# Substitutions in a minibinder against a surface-adhesin protein E-like domain

The target is a surface-adhesin protein E-like domain-containing protein from Pseudomonadota.

Target sequence: MSLVVNFSAQAAEWAPVIQVGDNVREIDTSSIVGTPPVFAYVTRHVFGDLNEYRIGKRGIKYLVISSKADCRRQTTSRLTVDAYDENMSLVSNQAIQNPEETVASPESIEEAVLKYVCQPK

Starting binder sequence: EEEEEIKYKVKITLDGKEQELKLKVPPDDDFDEESIIQLLLLILQEILGVKFTASGPGPTANGTTITITGTRTDTTTKKTSKLKATATLVK

Backbone model:
């Protein structure tokens, strides 16, 4: 009896949301679930410069972030943040125990994510 | 795979609001104290939604405790927020 929670990176439907310099924030479009105004979703931050964050000899290539958004309040909260190196090997995982909502700043990555998640289909 | 995870309890305070997380690191990595500090900075930046600038004494390590302090300035309102994060090794 095993319940395996797969991060479906290969089955995920990654779409770019915003690029800032060499870094890209992508959203798994298949992960967006919920009832307006509240959605849950998965994004990843893809680092272009592996020297920006190095943990020992490993460069961090991806942050995979599960989140909730409140489209009415224009807030997001982070539920989990998992870091991966360039070989897709897990470097760290963490669950935020008491996630707090954060209002997205103008022109931020979070604002771009909110616009994507909160758009009418 | 038999794992002896390294665990930190992290308490984060920003403008009187507190968050808590547990940081888990697989034991097969070459993690030293500096690497844990860099990972914390990365995670804090993502959770807080902005890149913050540390001020005052930099990150310190006391064997079992890592403390990060800093400030964040909202570029629109010019308001400054104070950050403190304390990561304590779970024995």
């Amino acid at each position: 009896m095993s319940l395996v929670v797969n991060f479906s990176a290969q089955a995920a439907e990654w779409a770019p949301v915003i690029q800032v310099g060499d870094n890209v924030r992508e959203i798994d479009t298949s992960s967006i679930v919920g009832t307006p105004p509240v959605f849950a979703y998965v994004t990843r931050h893809v680092f272009g410069d592996l020297n920006e964050y190095r943990i020992g000899k490993r460069g961090i290539k991806y942050l995979v972030i599960s989140s909730k958004a409140d489209c009415r309040r224009q807030t997001t909260s982070r539920l989990t943040v998992d870091a991966y190196d360039e070989n897709m090997s897990l470097v760290s995982n963490q669950a935020i125990q008491n996630p707090e909502e954060t209002v997205a700043s103008p022109e931020s990555i979070e604002e771009a994510v909110l616009k994507y998640v909160c758009q009418p289909k | 795979e038999e794992e002896e995870e390294i665990k930190y309890k992290v308490k984060i305070t920003l403008d009187g609001k507190e968050q808590e997380l547990k940081l888990k690191v697989p034991p097969d990595d070459d993690f030293d104290e500096e690497s844990i500090i860099q990972l914390l900075l990365l995670i804090l930046q993502e959770i807080l939604g902005v890149k913050f600038t540390a001020s005052g004494p930099g990150p310190t390590a006391n064997g079992t405790t890592i403390t990060i302090t800093g400030t964040r300035t909202d570029t629109t309102t010019k308001k400054t927020s104070k950050l403190k994060a304390t990561a304590t090794l779970v024995k």

All structures and outcomes here are computed predictions that no experiment has verified.

## 1. Lys17Leu and Ser35Thr

Binder Lys17, in strand 2, has no steady target contact. Ser35, in helix 1, rests against target Ile55 and hydrogen-bonds to the backbone of Gly56. How do Lys17Leu and Ser35Thr affect recognition of the target?

Prediction: Recognition suffers badly, and the model cannot place the binder reliably. Threonine's extra methyl may crowd the target loop, but either substitution could be responsible.

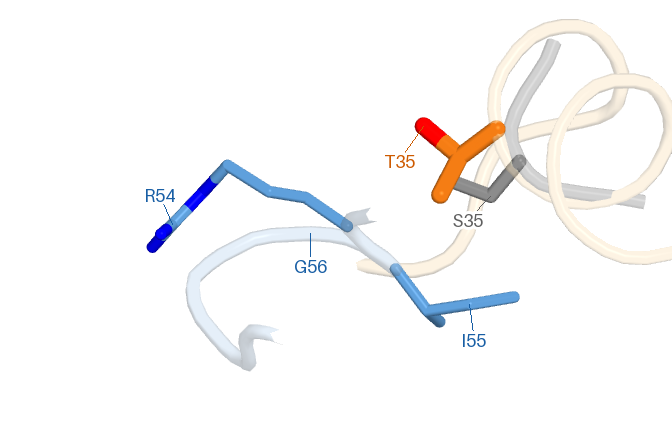
Ser35Thr near target Arg54, Ile55 and Gly56, with the old side chain gray, the new one orange and target residues blue. Here and below, any dashes link polar atoms that lie close in one sampled model; a bond that most other predictions lack is treated as absent in the text.

## 2. Ser35Gln and Glu46Leu

Binder Ser35 meets target Ile55 and Gly56. Further along the helix, Glu46 forms salt bridges with target Arg25 and Arg78 and lies against Ile65. Do Ser35Gln and Glu46Leu make a better or a worse binder?

Prediction: A much worse binder, with no dependable bound arrangement. Leucine cannot pair with arginines and glutamine may be too long for serine's place, though the two effects cannot be separated.

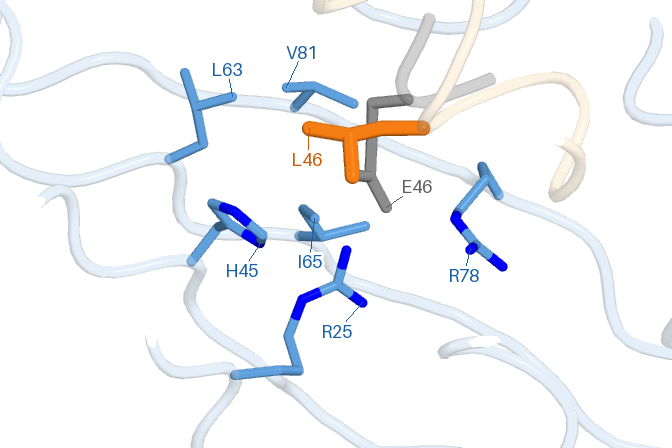
Glu46Leu among target Arg25, Leu63, Ile65, Arg78 and Val81.

## 3. Glu20Gln and Pro26Leu

In binder strand 2, Glu20 pairs backbone to backbone with target Gln97, and Pro26 sits against target Val91. Do Glu20Gln and Pro26Leu improve binding?

Prediction: Yes, and this design becomes the parent sequence. Gln20 keeps the old contacts, while Leu26 touches target Leu90 and forms backbone hydrogen bonds with Val91 and Arg58. Binder Lys22, Asp28 and Asp30 gain contacts with target Gln97, Arg58 and Lys57, respectively. Leucine has the backbone NH that proline lacks, which plausibly extends the strand pairing, although neither substitution is tested alone.

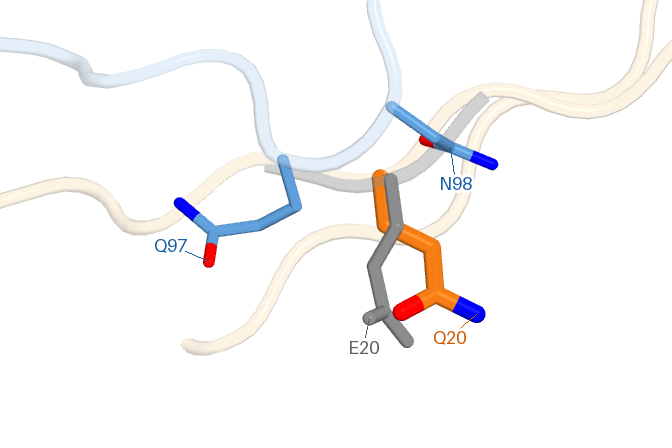
Glu20Gln beside target Gln97 and Asn98.

## 4. Gln38Lys

Gln38, in the binder helix, only grazes target Tyr53, Arg54 and Ile55. What does Gln38Lys do to recognition?

Prediction: Recognition looks essentially the same, and the parent sequence stays. Lysine only brushes target Arg54 and Ile55. Binder Ser35 loses its packing against target Ile55, and binder Gln45 its hydrogen bond to target Tyr53, apparently at little cost.

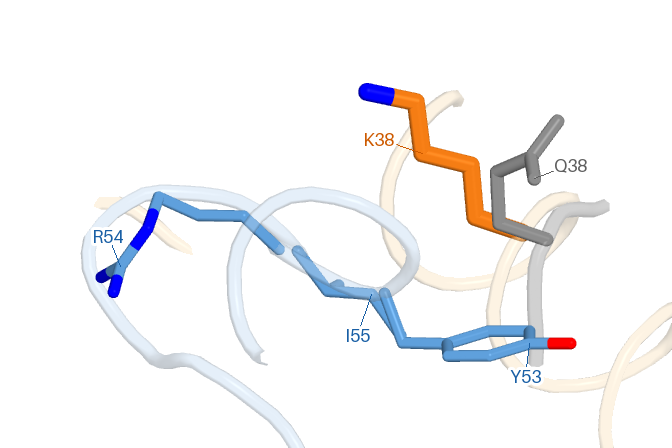
Gln38Lys near target Tyr53, Arg54 and Ile55.

## 5. Glu18Lys

Binder Glu18, in strand 2, lies at the edge of contact with target Glu100. Is the binder better or worse with Glu18Lys?

Prediction: Neither; it stays comparable, and the substitution is not kept. Lysine also scarcely reaches target Glu100, which probably explains why reversing the charge matters so little.

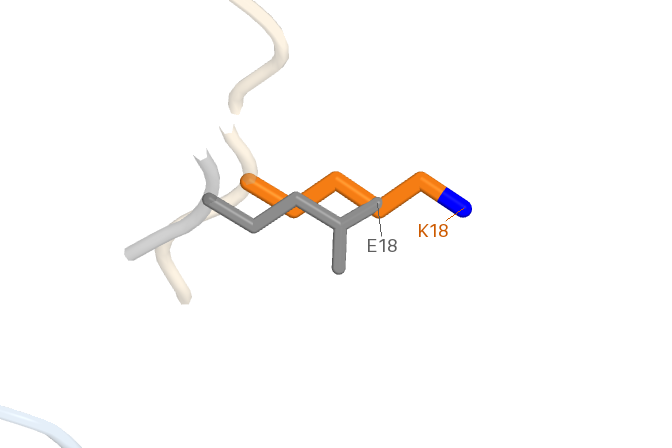
Glu18Lys, with no target residue close enough to draw.

## 6. Leu39Gln

Leu39, in the binder helix, leans on target Ser92. Does Leu39Gln improve binding?

Prediction: No, it is roughly neutral, and leucine stays. Glutamine touches target Ile55 and Ser92 and hydrogen-bonds to the latter, while binder Lys17 gains a salt bridge with target Glu100. The new hydrogen bond may only repay the cost of taking a polar group out of water.

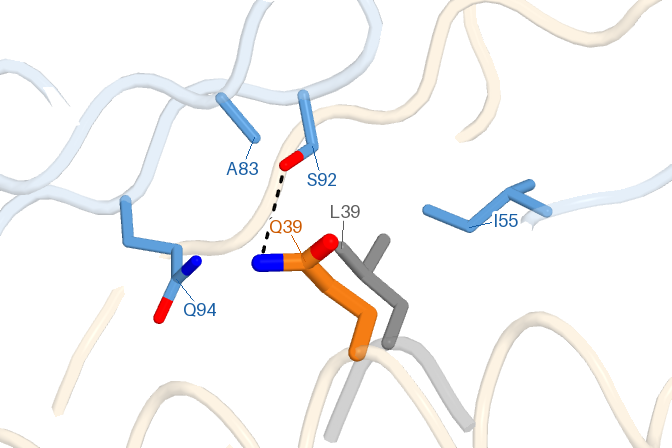
Leu39Gln among target Ile55, Ala83, Ser92 and Gln94.

## 7. Leu26Val

Binder Leu26 touches target Leu90 and bonds through its backbone to Val91 and Arg58. How does Leu26Val affect recognition?

Prediction: Recognition is essentially unchanged, so the parent sequence keeps leucine. Valine makes all the same contacts, suggesting that the backbone matters more here than the exact hydrophobic shape.

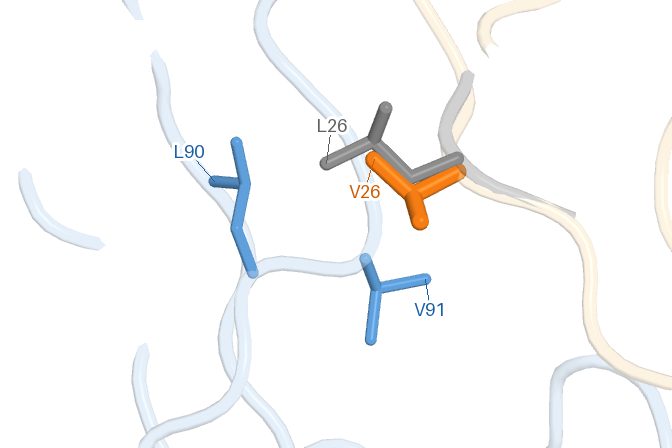
Leu26Val beside target Leu90 and Val91.

## 8. Gln20Asp and Lys22Asp

Binder Gln20 and Lys22 pair with the backbones of target Gln97 and Ala95, respectively, and both lie against Gln97. Do Gln20Asp and Lys22Asp give a better or a worse binder?

Prediction: Neither; it remains comparable, and neither is carried forward. The backbone bonds survive, Asp22 hydrogen-bonds to target Gln97, and binder Lys17 pairs with target Glu100. Reliance on the backbone probably lets these positions tolerate different charges.

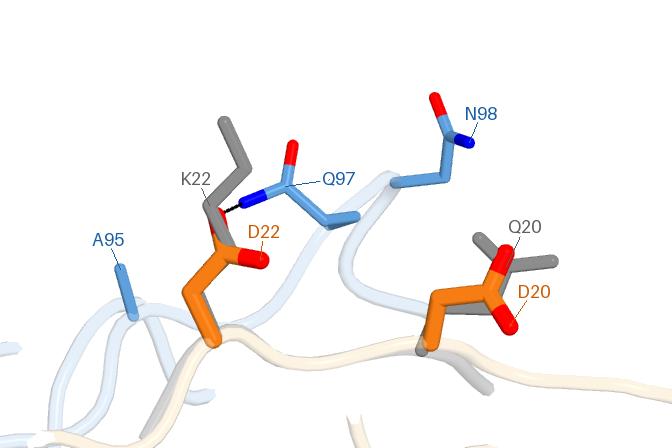
Gln20Asp and Lys22Asp along target Ala95, Gln97 and Asn98.

## 9. Leu23Ser

Leu23, in binder strand 2, presses against target Gln94. Does Leu23Ser improve binding?

Prediction: Yes, and this design is the new parent sequence. Serine hydrogen-bonds to target Gln94, and binder Lys24 gains a backbone hydrogen bond to target Ser92. A small hydroxyl side chain likely suits the polar glutamine and may let the strands settle closer.

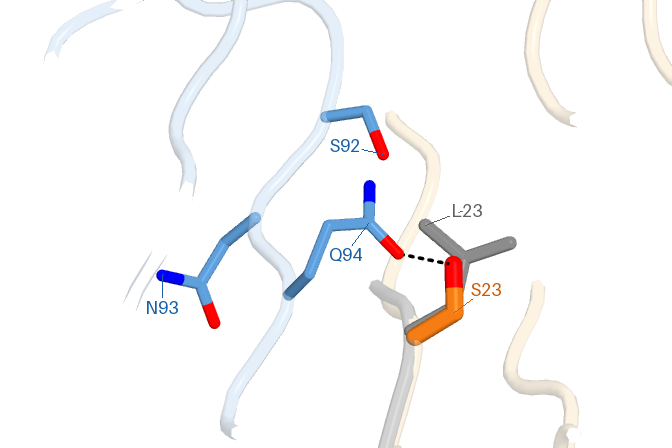
Leu23Ser opposite target Ser92, Asn93 and Gln94.

## 10. Glu46Asn and Lys51Gly

Binder Glu46 bridges target Arg25 and Arg78 while lying against Leu63, Ile65 and Val81. Binder Lys51, in a loop, has no lasting target contact. What do Glu46Asn and Lys51Gly do to recognition?

Prediction: Recognition suffers severely, and the binder's position becomes uncertain. Asparagine lacks glutamate's charge and reach, a likely cause, but glycine could also loosen the loop.

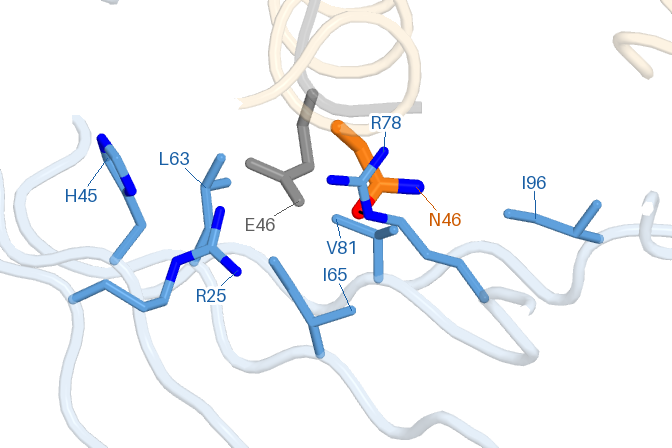
Glu46Asn among target Arg25, His45, Leu63, Ile65 and Arg78.

## 11. Glu46Asp

Binder Glu46 reaches past target Leu63, Ile65 and Val81 to Arg25 and Arg78. Does Glu46Asp, which keeps the charge, make a better or a worse binder?

Prediction: A far worse binder, with no reliable complex. Aspartate is one methylene shorter, so it may fail to reach both arginines and leave its charge beside hydrophobic residues. It also favors helices less than glutamate does.

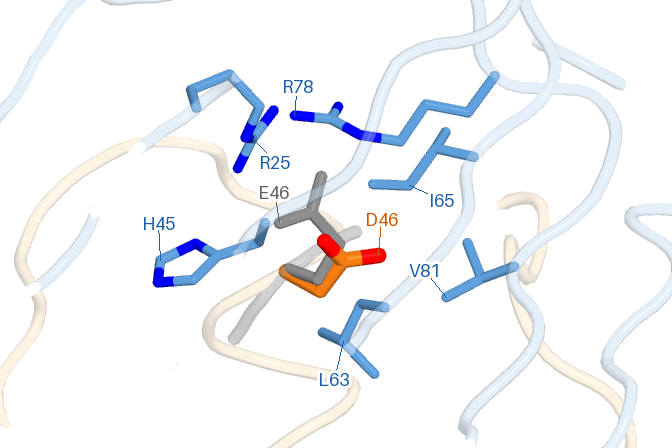
Glu46Asp laid onto the parent's pose, near target Arg25, Ile65 and Arg78.

## 12. Gly49Asn

Gly49, in a binder loop, makes only glancing contact with target Arg78 and Glu110. Does Gly49Asn improve binding?

Prediction: No, it makes binding much worse. Asparagine hydrogen-bonds to target Glu110, while binder Asp28 stops packing against target Arg58. These changes hardly explain so large a drop; the loop may need glycine's backbone freedom.

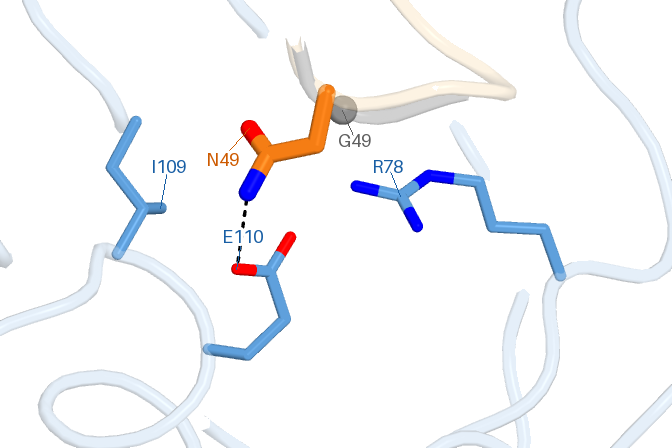
Gly49Asn near target Arg78, Ile109 and Glu110.

## 13. Val25Ala

Val25, in binder strand 2, only skims target Val91 and Ser92. How does Val25Ala affect recognition?

Prediction: Recognition suffers greatly, and no trustworthy pose emerges. The faint target contacts do not account for this. Valine favors strands more than alanine does and may hold this edge of the binder in shape.

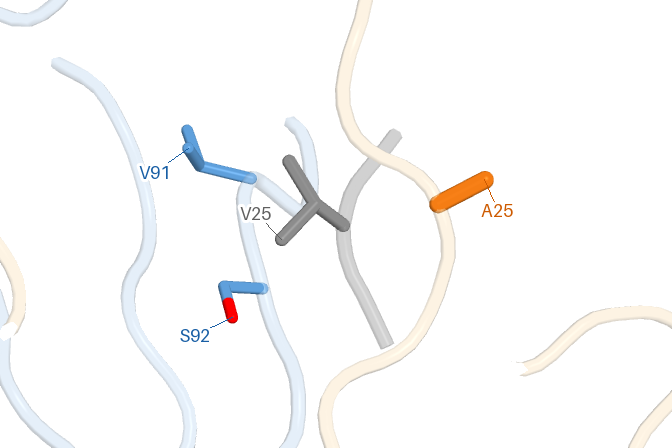
Val25Ala laid onto the parent's pose, beside target Val91 and Ser92.

## 14. Gln38Met

Binder Gln38 makes marginal contact with target Arg54 and Ile55. Is the binder better or worse with Gln38Met?

Prediction: A better binder, which becomes the parent sequence. Methionine settles against target Tyr53, as does binder Gln45. A flexible, nonpolar side chain probably suits the aromatic ring better than the polar tips of glutamine or lysine.

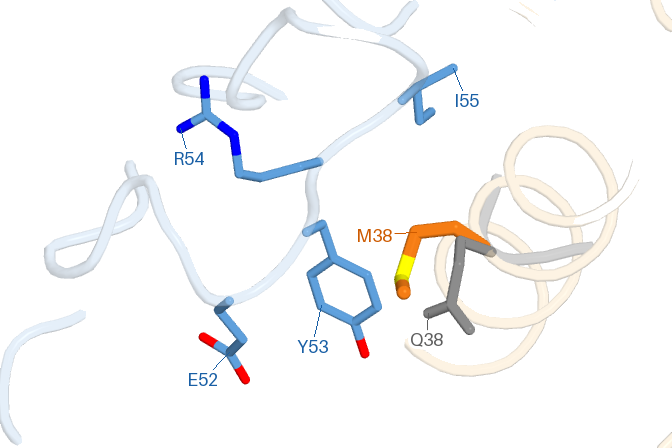
Gln38Met beside target Glu52, Tyr53, Arg54 and Ile55.

## 15. Asp30Ala and Glu46Asp

Asp30, in a binder loop, lies against target Gly56 and Lys57 and forms a salt bridge with the lysine. Binder Glu46 pairs with target Arg25 and Arg78. Do Asp30Ala and Glu46Asp improve binding?

Prediction: No, they make binding far worse, leaving no convincing complex. Glu46Asp alone is similarly damaging in design 11, so this pair says little about Asp30Ala.

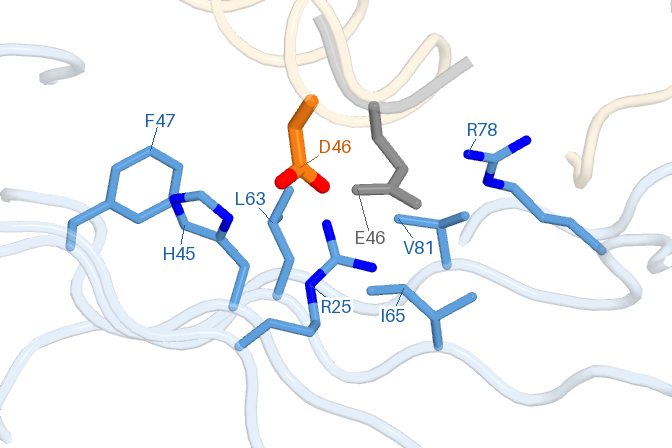
Glu46Asp laid onto the parent's pose, near target Arg25, Phe47, Leu63 and Arg78.

## 16. Ile37Ala

Ile37, in the binder helix, makes no persistent contact with the target. What does Ile37Ala do to recognition?

Prediction: Recognition suffers badly. Alanine makes no steady contact either. Binder Gln45 loses its packing against target Tyr53, while binder Ile43 and Ile47 gain contacts with target Val81 and Ile96. These shifts leave the drop unexplained, but isoleucine may support the binder's own fold.

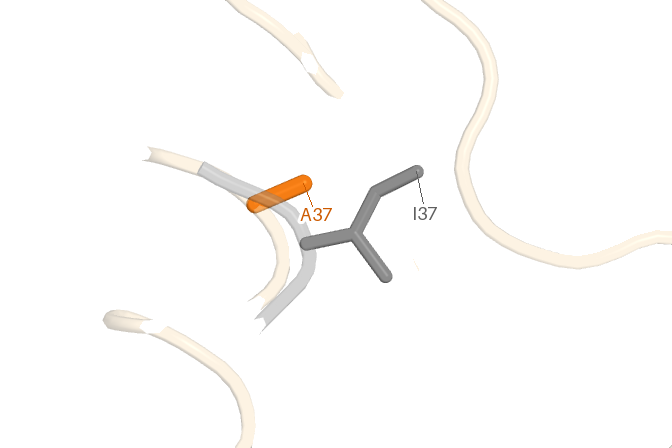
Ile37Ala, with no target residue near enough to show.

## 17. Glu46Asp and Ile47Val

Binder Glu46 holds target Arg25 and Arg78, and its helix neighbor Ile47 lightly touches target Arg78 and Ile96. Do Glu46Asp and Ile47Val make a better or a worse binder?

Prediction: A much worse binder, which the model cannot position with confidence. The shorter acid is probably enough to cause this, and valine evidently does not compensate.

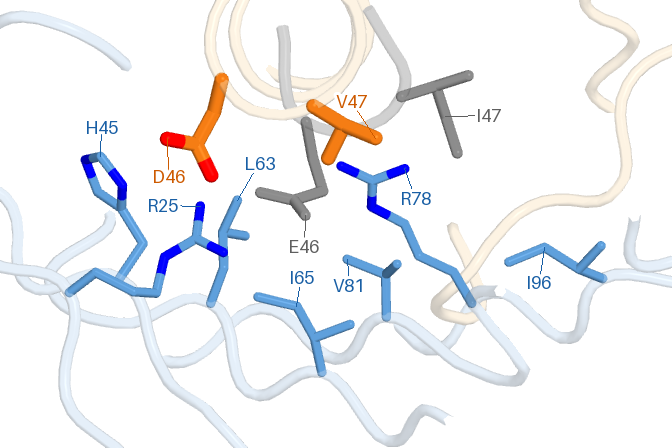
Glu46Asp and Ile47Val laid onto the parent's pose, near target Arg25, Arg78 and Ile96.

## 18. Glu46Asp

In the parent sequence carrying Met38, binder Glu46 still bridges target Arg25 and Arg78 and lies against Leu63, Ile65 and Val81. Does Glu46Asp alone improve binding here?

Prediction: No, it makes binding far worse, again without a reliable pose. The added packing against target Tyr53 apparently cannot make up for shortening this side chain.

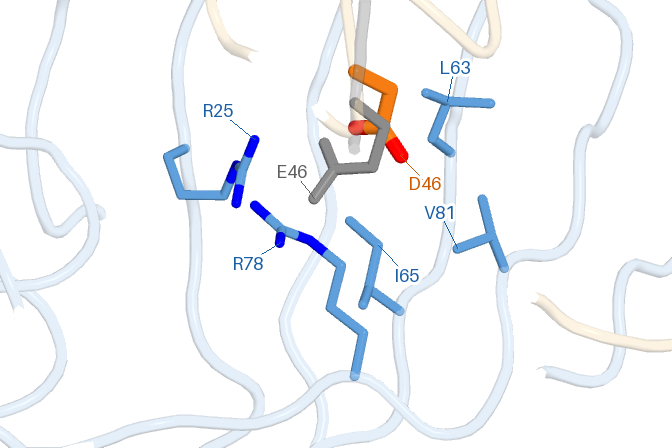
Glu46Asp laid onto the parent's pose, among target Arg25, Leu63, Ile65, Arg78 and Val81.

## 19. Asp30Ala

Binder Asp30 rests against target Gly56 and pairs its charge with Lys57. How does Asp30Ala alone affect recognition?

Prediction: Recognition suffers greatly. Alanine keeps no steady target contact, suggesting that the salt bridge and its accompanying packing help fasten this loop to the target.

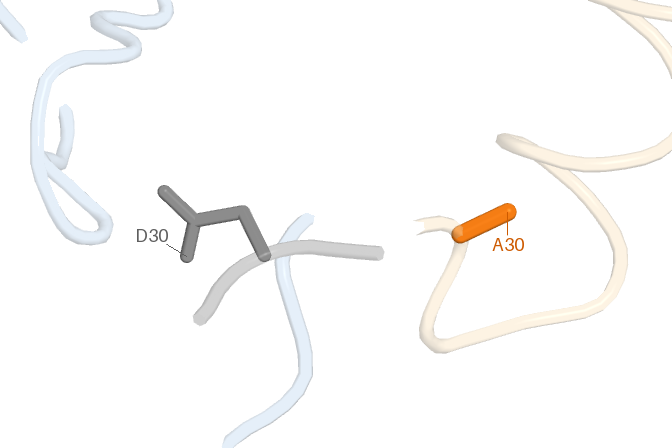
Asp30Ala with the old binder laid onto the new pose and no target residue close enough to draw.

## The resulting binder

The best overall is design 14, carrying Glu20Gln, Leu23Ser, Pro26Leu and Gln38Met. It is predicted to bind far better than the starting sequence, with a confidently modelled interface.

Final binder sequence: EEEEEIKYKVKITLDGKEQQLKSKVLPDDDFDEESIIMLLLLILQEILGVKFTASGPGPTANGTTITITGTRTDTTTKKTSKLKATATLVK

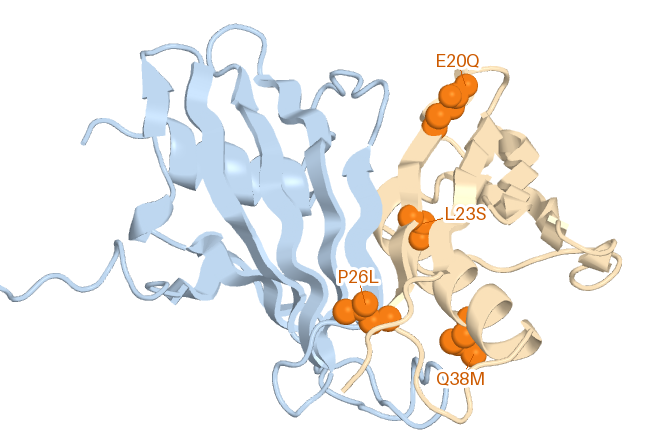
The whole final complex, with the target pale blue, the binder pale orange and side chains that differ from the start as orange spheres.

## What the predictions favor for this target

The predictions favor a binder strand paired along target Val91 to Gln97. Binder positions 20 and 22 tolerate different charges, position 23 prefers serine to leucine opposite target Gln94, and position 26 accepts leucine or valine, both offering a backbone NH.

On the binder helix, they favor glutamate at 46, whose charge and length suit target Arg25 and Arg78, and methionine at 38 against target Tyr53. Binder Leu42 supplies hydrophobic packing against target Phe47, Tyr53, Ile60 and Leu63, though it is never varied. Serine is the cautious choice at binder position 35, whose replacements appear only in pairs. In the binder loop, Asp28 and Asp30 complement target Arg58 and Lys57.

The predictions disfavor shortening Glu46, and probably neutralizing it, as well as removing the acid at 30. They also warn against trimming binder Val25 or Ile37 or enlarging Gly49, which hardly meet the target but may maintain the shape that presents the other contacts.